The target is the bacterial large ribosomal subunit protein bL28.

Target sequence: MSRKCAVTGKGVQTGNNVSHANNKSRRRWLPNLQETSLLSDTLGRMVRLRLSTNGIRTIEHKGGLDAALLDIPDARLNQDARRVKKQIQKAIEAKKATA

Starting binder: DELARLVRELARARRSPRRFRRAAVRLIRELIRRGASTLSAIFIAFRRALRRSGLDPEFDERDFEAFYRYSRAIRRELQ

Co-folded model of the target and the binder:
């Protein structure tokens, strides 16, 4: 359950074991990750992923979330991104089966 | 810049569903007029405009989902 950029593989190896004390971020050197809502036109919905600035620019450069996830190897994607990629692939295969 | 004006209007309209829809429609049509031909291109241009205006932190998931619904509706209308 690493919390890293979905598409660059950079991240923080910190669990989300939140205590009652506070909702603070960990006090470690962190990449600039932000929760970003991205469109998947293939899935017809918005997808939330934690992305660095570089991750966001990569997705934009590749022409959107669908194209980016299909182009990036699974080994570089975190678990959330791989799950979304699988859903996108399944939707594409379903479309191809009816073409 | 017209995009800067339109995104600021959209941000101000966030508390009113009717005003938000109207502002979103104007922005989406302007993005399409500038050459965004796919939903992905519309969203890329939208996020870039928000970043340039410093407004991206003000928008939450509900705002993006509403913008998506309006974008899809307008694209369907134009097909």

The structures were generated by a model and the effects on binding were predicted from them, so neither was measured.

The first step, F64Y, left predicted binding about the same. F64, in the binder's fourth helix, had packed against target S37, and the tyrosine only grazed S37 and nearby M46. Its added hydroxyl found no hydrogen-bond partner on the target, and the starting design remained the parent sequence.

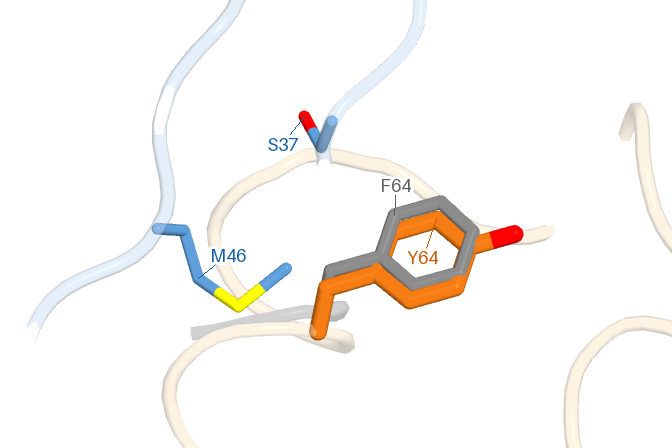
F64Y beside target S37 and M46, with the old side chain in gray, the new one in orange and the target's residues in blue. The close-ups each come from a single predicted structure, whose polar contacts are dashed; the text goes by what most predictions agree on, which may be fewer bonds.

F43Y+Y68R was predicted to bind much worse. F43, in the binder's third helix, had rested on target L39 and M46. Y68, in the fourth, had covered the same residues along with G44, donating a hydrogen bond to the G44 backbone. The variant could not be docked with confidence. Putting a hydroxyl and a charge against this greasy patch may have been costly, though the edits could not be judged separately.

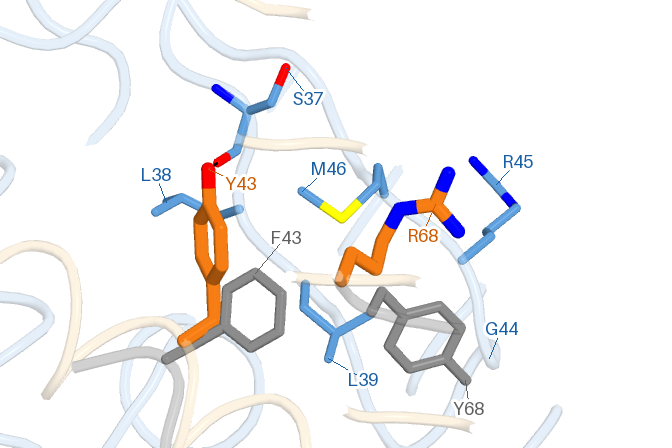
F43Y+Y68R with target L39, G44, M46 and neighboring residues.

With L39I+R48N, too, the binder was predicted to bind far worse. Both positions lie in its third helix, where L39 had packed against target D41 and R48 had just reached target E60. No reliable complex emerged, and the loss of such modest contacts did not readily explain so large a drop.

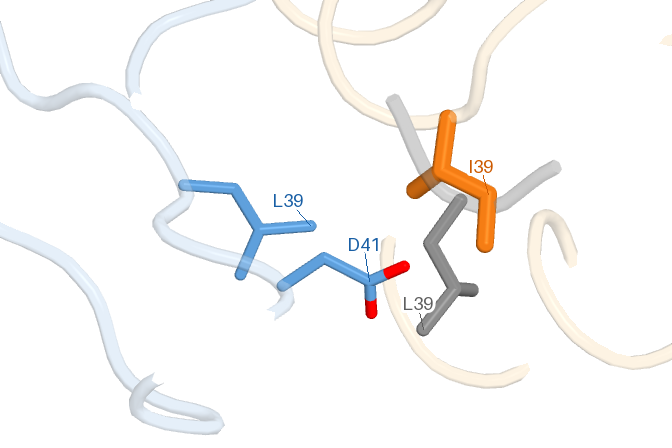
L39I near the target's L39 and D41.

The next step, E61V+Y68Q, was predicted to bind much worse than the parent sequence. E61, in the binder's fourth helix, had formed a salt bridge with the target's R48, which valine cannot do. Glutamine, meanwhile, lacks the flat ring that Y68 had laid over target L39, G44 and M46. Either loss could have been why the model found no convincing binding mode.

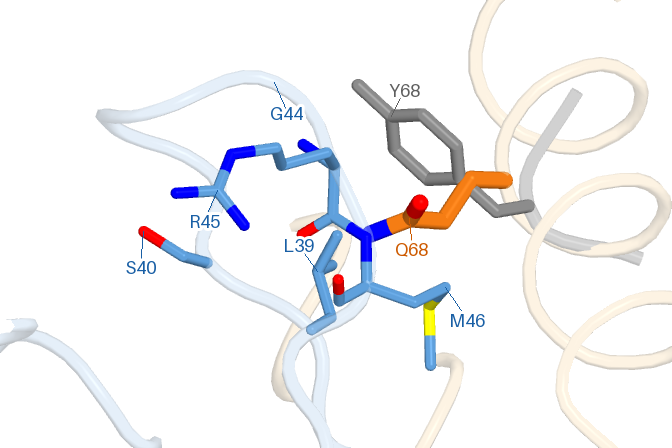
Y68Q near target L39, G44 and M46, with the variant laid onto the earlier design's pose.

I44M, a single edit, was enough to make predicted binding far worse. I44 in the binder's third helix had packed against target E60 and G63, where a helix gives way to a loop, and with methionine the binder's placement became uncertain. Glycine leaves the backbone exposed for close packing, so I would infer that a compact, branched side chain suited this spot better than a longer, more flexible one.

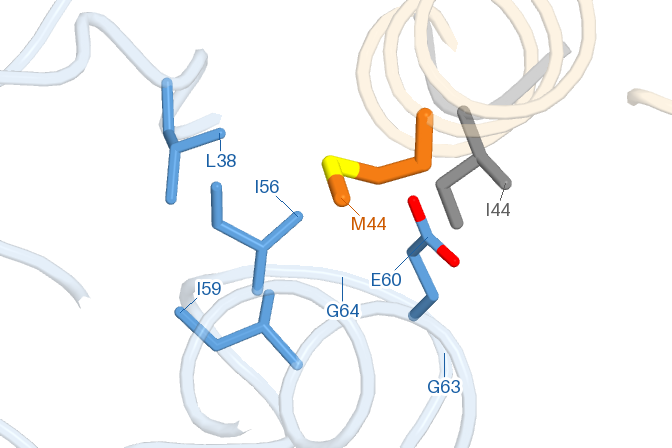
I44M among target residues including I56, I59, E60, G63 and G64.

The binder carrying R21E+R47M was predicted to bind much worse. Its R21, in the second helix, had no lasting contact with the target, whereas R47, in the third, had hydrogen-bonded to the backbone of target S37. A methionine side chain cannot donate that bond, which made R47M the likelier suspect, although this pair alone could not settle it. The modelled complex was too uncertain to inspect.

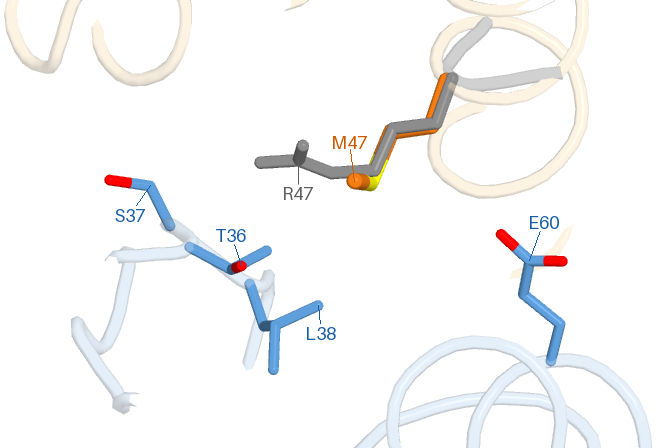
R47M near target T36, S37, L38 and E60, with the variant laid onto the earlier design's pose.

E61D was predicted to bind better and became the parent sequence. The aspartate kept the salt bridge to the target's R48, added a hydrogen bond to S37 and packed against M46. Being shorter by a methylene, it probably held its carboxylate where it could serve both polar partners, with less flexibility to give up on binding. Elsewhere, binder Y68 gained a hydrogen bond to target D41, while binder L39 lost its packing against that residue.

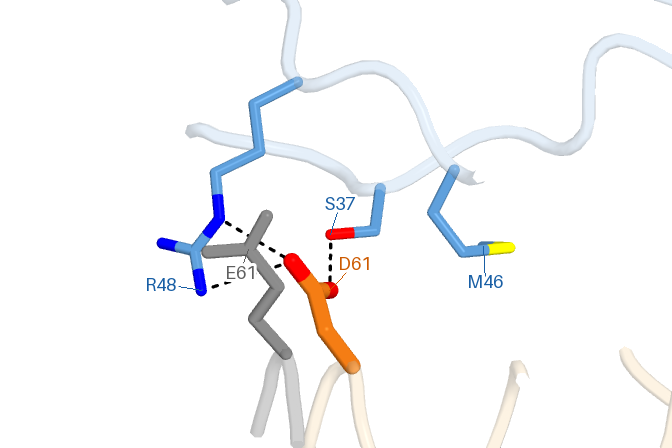
E61D with target S37, M46 and R48.

F64L made no appreciable difference to predicted binding and was not carried forward. In the parent sequence F64 now packed against target M46, and leucine did the same. Taken with the earlier tyrosine, this suggested that the position tolerated various bulky, largely nonpolar side chains and did not need an aromatic ring.

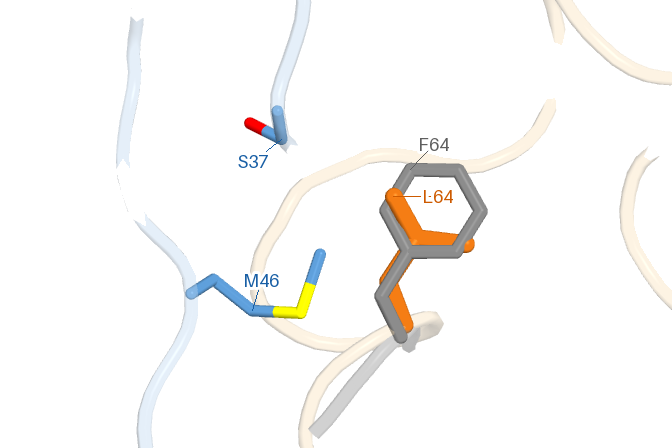
F64L beside target S37 and M46.

The following step, L39N+R47Q, was predicted to bind much better, and both edits entered the parent sequence. Binder L39 had been left only brushing target D41, but the asparagine packed against it and formed a hydrogen bond, as suits an amide facing a carboxylate. Q47 preserved the arginine's hydrogen bond to the target S37 backbone without the positive charge, which may have helped against a target rich in basic residues.

Around these edits, binder I44 extended its packing to target G64 and F64 regained contact with target S37, while binder E65 drew away from M46. The bond to D41 was the most visible gain, but the improvement belonged to the pair.

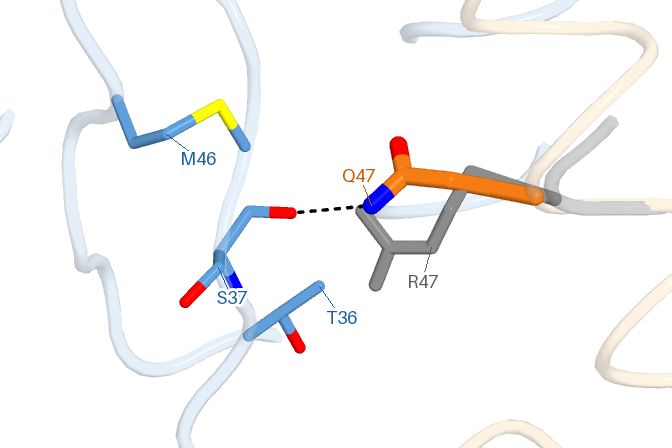
R47Q with target T36, S37 and M46.

R48H+D61I was predicted to bind far worse. The binder's R48 had by then formed a salt bridge with target E60, and D61 was engaging the target's S37 and R48. Histidine is shorter than arginine and mostly neutral, and isoleucine offers neither a charge nor a side-chain hydrogen bond. The pair thus removed charge complementarity on both interface helices, a plausible reason why no dependable complex was found.

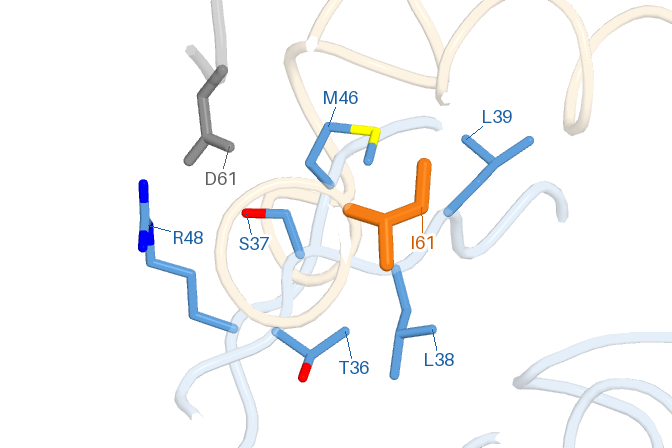
D61I near the target's S37, M46 and R48, with the variant laid onto the earlier design's pose.

For D61L+Y68M the prediction was again much worse binding. Leucine is close to aspartate in shape but could not reproduce its bonds to the target's S37 and R48. Methionine lacked both the ring that Y68 had packed on target L39, D41 and G44 and the hydroxyl that could bond to D41. The binder had no well-defined placement, suggesting that hydrophobic bulk could not stand in for this combination of polar contacts.

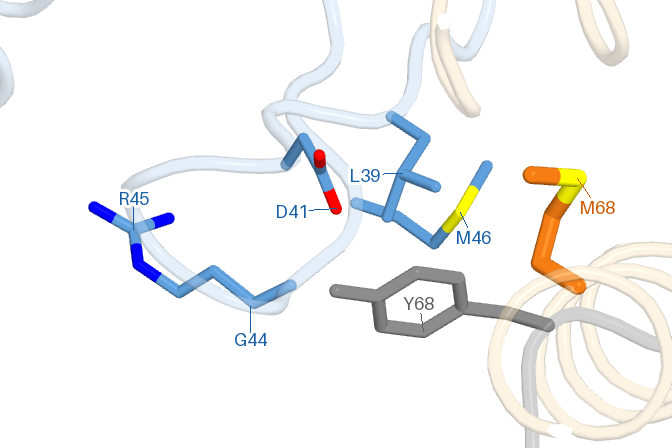
Y68M near target L39, D41, G44 and M46.

On its own, R21E was predicted to bind about as well as the parent sequence and was not kept. Neither arginine nor glutamate at this second-helix position made steady contact with the target. That pointed to R47M as the cause of the earlier drop with R21E+R47M, with the caveat that the parent sequence had changed in between.

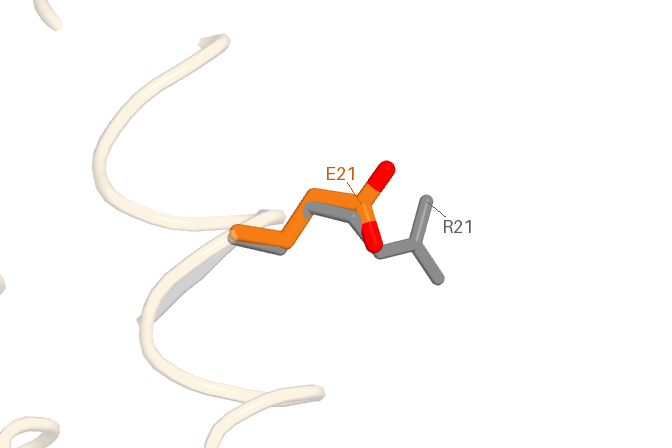
R21E, with no target residue close enough to be drawn.

A41R+R75M was predicted to bind better, and the pair was carried forward. Neither A41 in the binder's third helix nor R75 in its fourth had been in steady contact with the target. Afterwards R41 only skimmed target G63, and M75 still had no partner. The contacts did not explain this gain, and it could not be assigned to either edit.

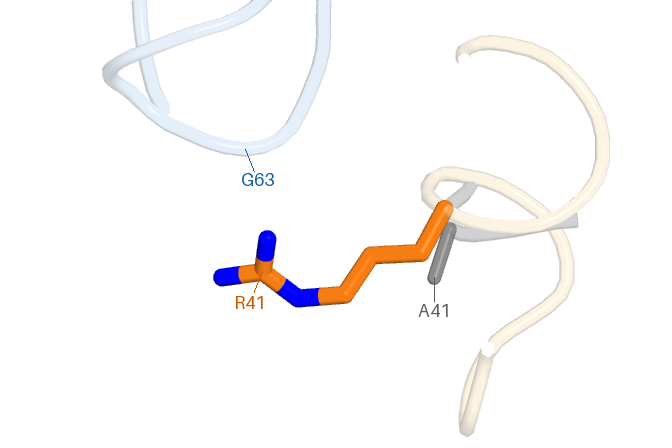
A41R near target G63.

Next came N39L+F43Q, which was predicted to bind much worse. Back at binder position 39, leucine lost the hydrogen bond to target D41 and only lightly touched that residue and the target's L39. Q43 still packed on target L39 but no longer on M46, which the phenylalanine had covered. Binder Y68 also slipped off G44, although E65 picked up M46. A polar bond and part of the hydrophobic contact had gone together, and both may have contributed.

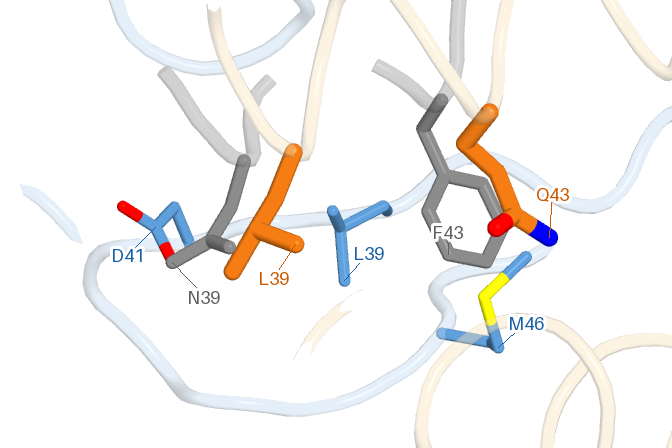
N39L+F43Q with the target's L39, D41 and M46.

N39W+Y68W was also predicted to bind far worse. Binder N39 and Y68 had converged on target D41, the asparagine hydrogen-bonding to it and the tyrosine bonding to both its side chain and its backbone. Tryptophan can donate a hydrogen bond, but a pair of indoles may have been too bulky around this loop. That remained a guess, since the model could not place the variant reliably.

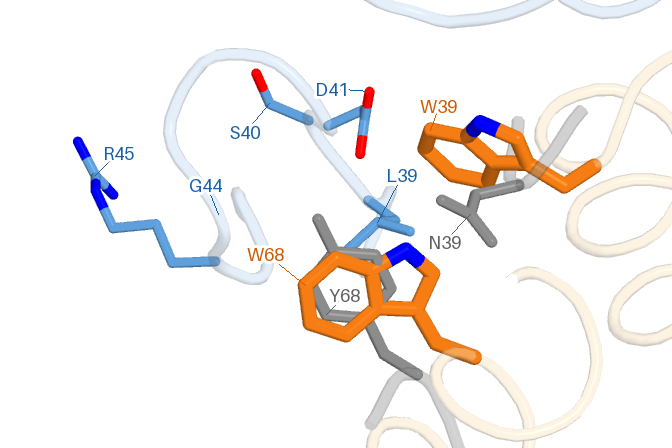
N39W+Y68W near the target's L39, D41 and G44.

Predicted binding was much worse for F43L+R51L. Leucine kept binder position 43 hydrophobic but offered less surface than phenylalanine for spanning target L39 and M46. R51, further along the third helix, had formed a salt bridge with target E60, which leucine could not maintain. No trustworthy structure resulted to show which loss mattered more.

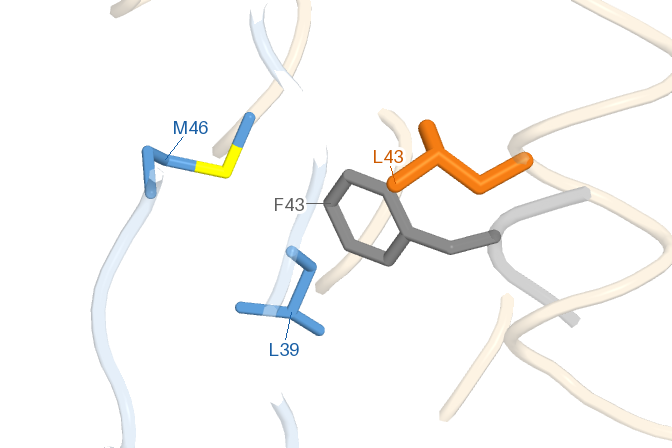
F43L beside target L39 and M46.

The step to F43T+Y68W was predicted to bind far worse as well. Threonine, like glutamine before it, touched target L39 but fell short of M46. W68 still packed on target L39, D41 and G44 and kept a hydrogen bond to D41, but lost the tyrosine's bond to that residue's backbone. Binder N39 also let go of D41, and I44 of target G63.

New packing appeared from binder R41, Q47 and D61 onto target G63, L38 and M46, respectively. The interface seemed to have shifted, trading specific hydrogen bonds for contacts that did not compensate.

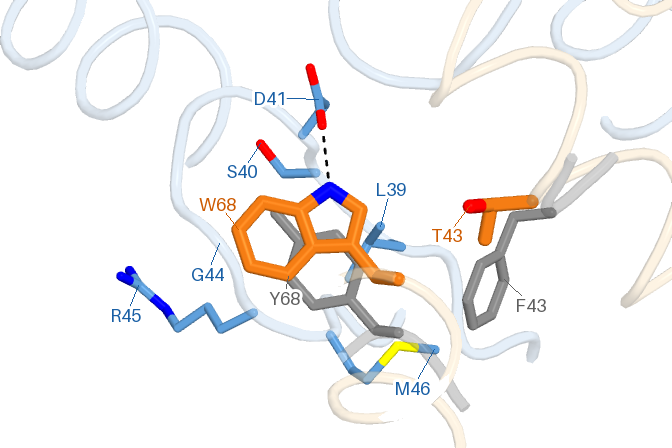
F43T+Y68W with target L39, D41, G44, M46 and neighboring residues.

Q47S was predicted to bind worse. Glutamine had hydrogen-bonded to the backbone of target S37, and serine made no steady contact at all. Arginine and glutamine had both made this bond, methionine lacked a donor, and serine was apparently too short. The position therefore seemed to need both reach and a polar tip.

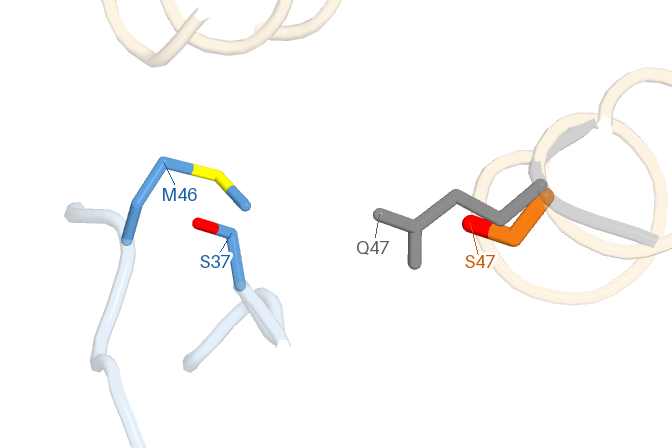
Q47S near target S37 and M46.

With R51L+E65F, the design was predicted to bind much worse, and its docking was uncertain. Binder R51 again gave up its salt bridge to target E60, while E65, in the fourth helix, had been only at the fringe of target M46. Both variants containing R51L had fared badly, which implicated the salt bridge, but each carried another edit that could have done harm.

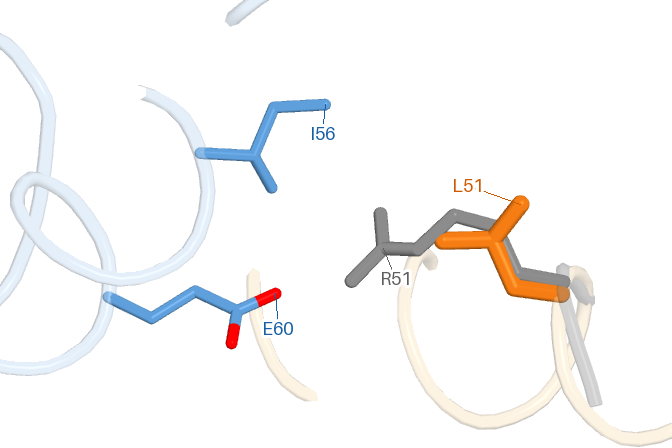
R51L near target I56 and E60, with the variant laid onto the earlier design's pose.

The best design overall carried L39N+A41R+R47Q+E61D+R75M. It was predicted to bind much better than the starting binder, and its interface was modelled with confidence.

Final binder: DELARLVRELARARRSPRRFRRAAVRLIRELIRRGASTNSRIFIAFQRALRRSGLDPEFDDRDFEAFYRYSRAIMRELQ

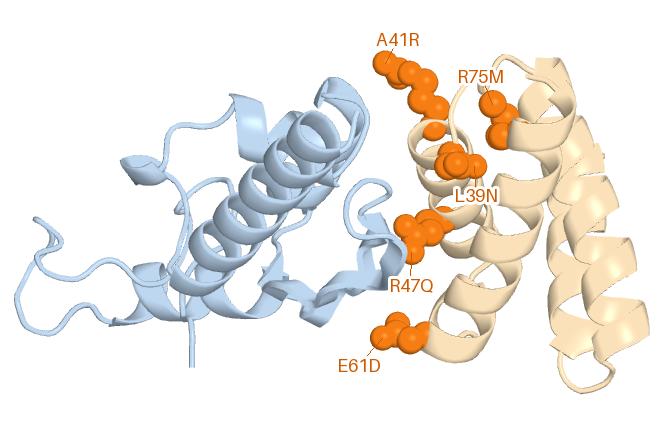
The final complex, with the target in pale blue, the binder in pale orange and the side chains that differ from the start as orange spheres.

The predictions favored a binder whose third and fourth helices covered the target's L39 and M46 with hydrophobic side chains and met the surrounding polar groups closely. Phenylalanine at binder position 43 spanned that patch, and tyrosine at 68 packed over target L39, D41 and G44 while hydrogen-bonding to D41. Isoleucine at 44 fitted against target E60, G63 and G64. Position 64 was more forgiving, accepting phenylalanine, tyrosine or leucine.

Among the polar contacts, the predictions favored a small amide at binder position 39 for target D41, and a long hydrogen-bond donor such as glutamine at 47 for the S37 backbone. They also favored a short acid at 61 for the target's S37 and R48, and arginines at binder positions 48 and 51 for E60.

The clearest things to avoid, each tested alone, were methionine at binder position 44 and serine at 47. Replacing F43 or Y68, putting hydrophobic residues at 51 or 61, or removing the binder's R48 also went with much worse predicted binding, though that evidence came entirely from paired edits.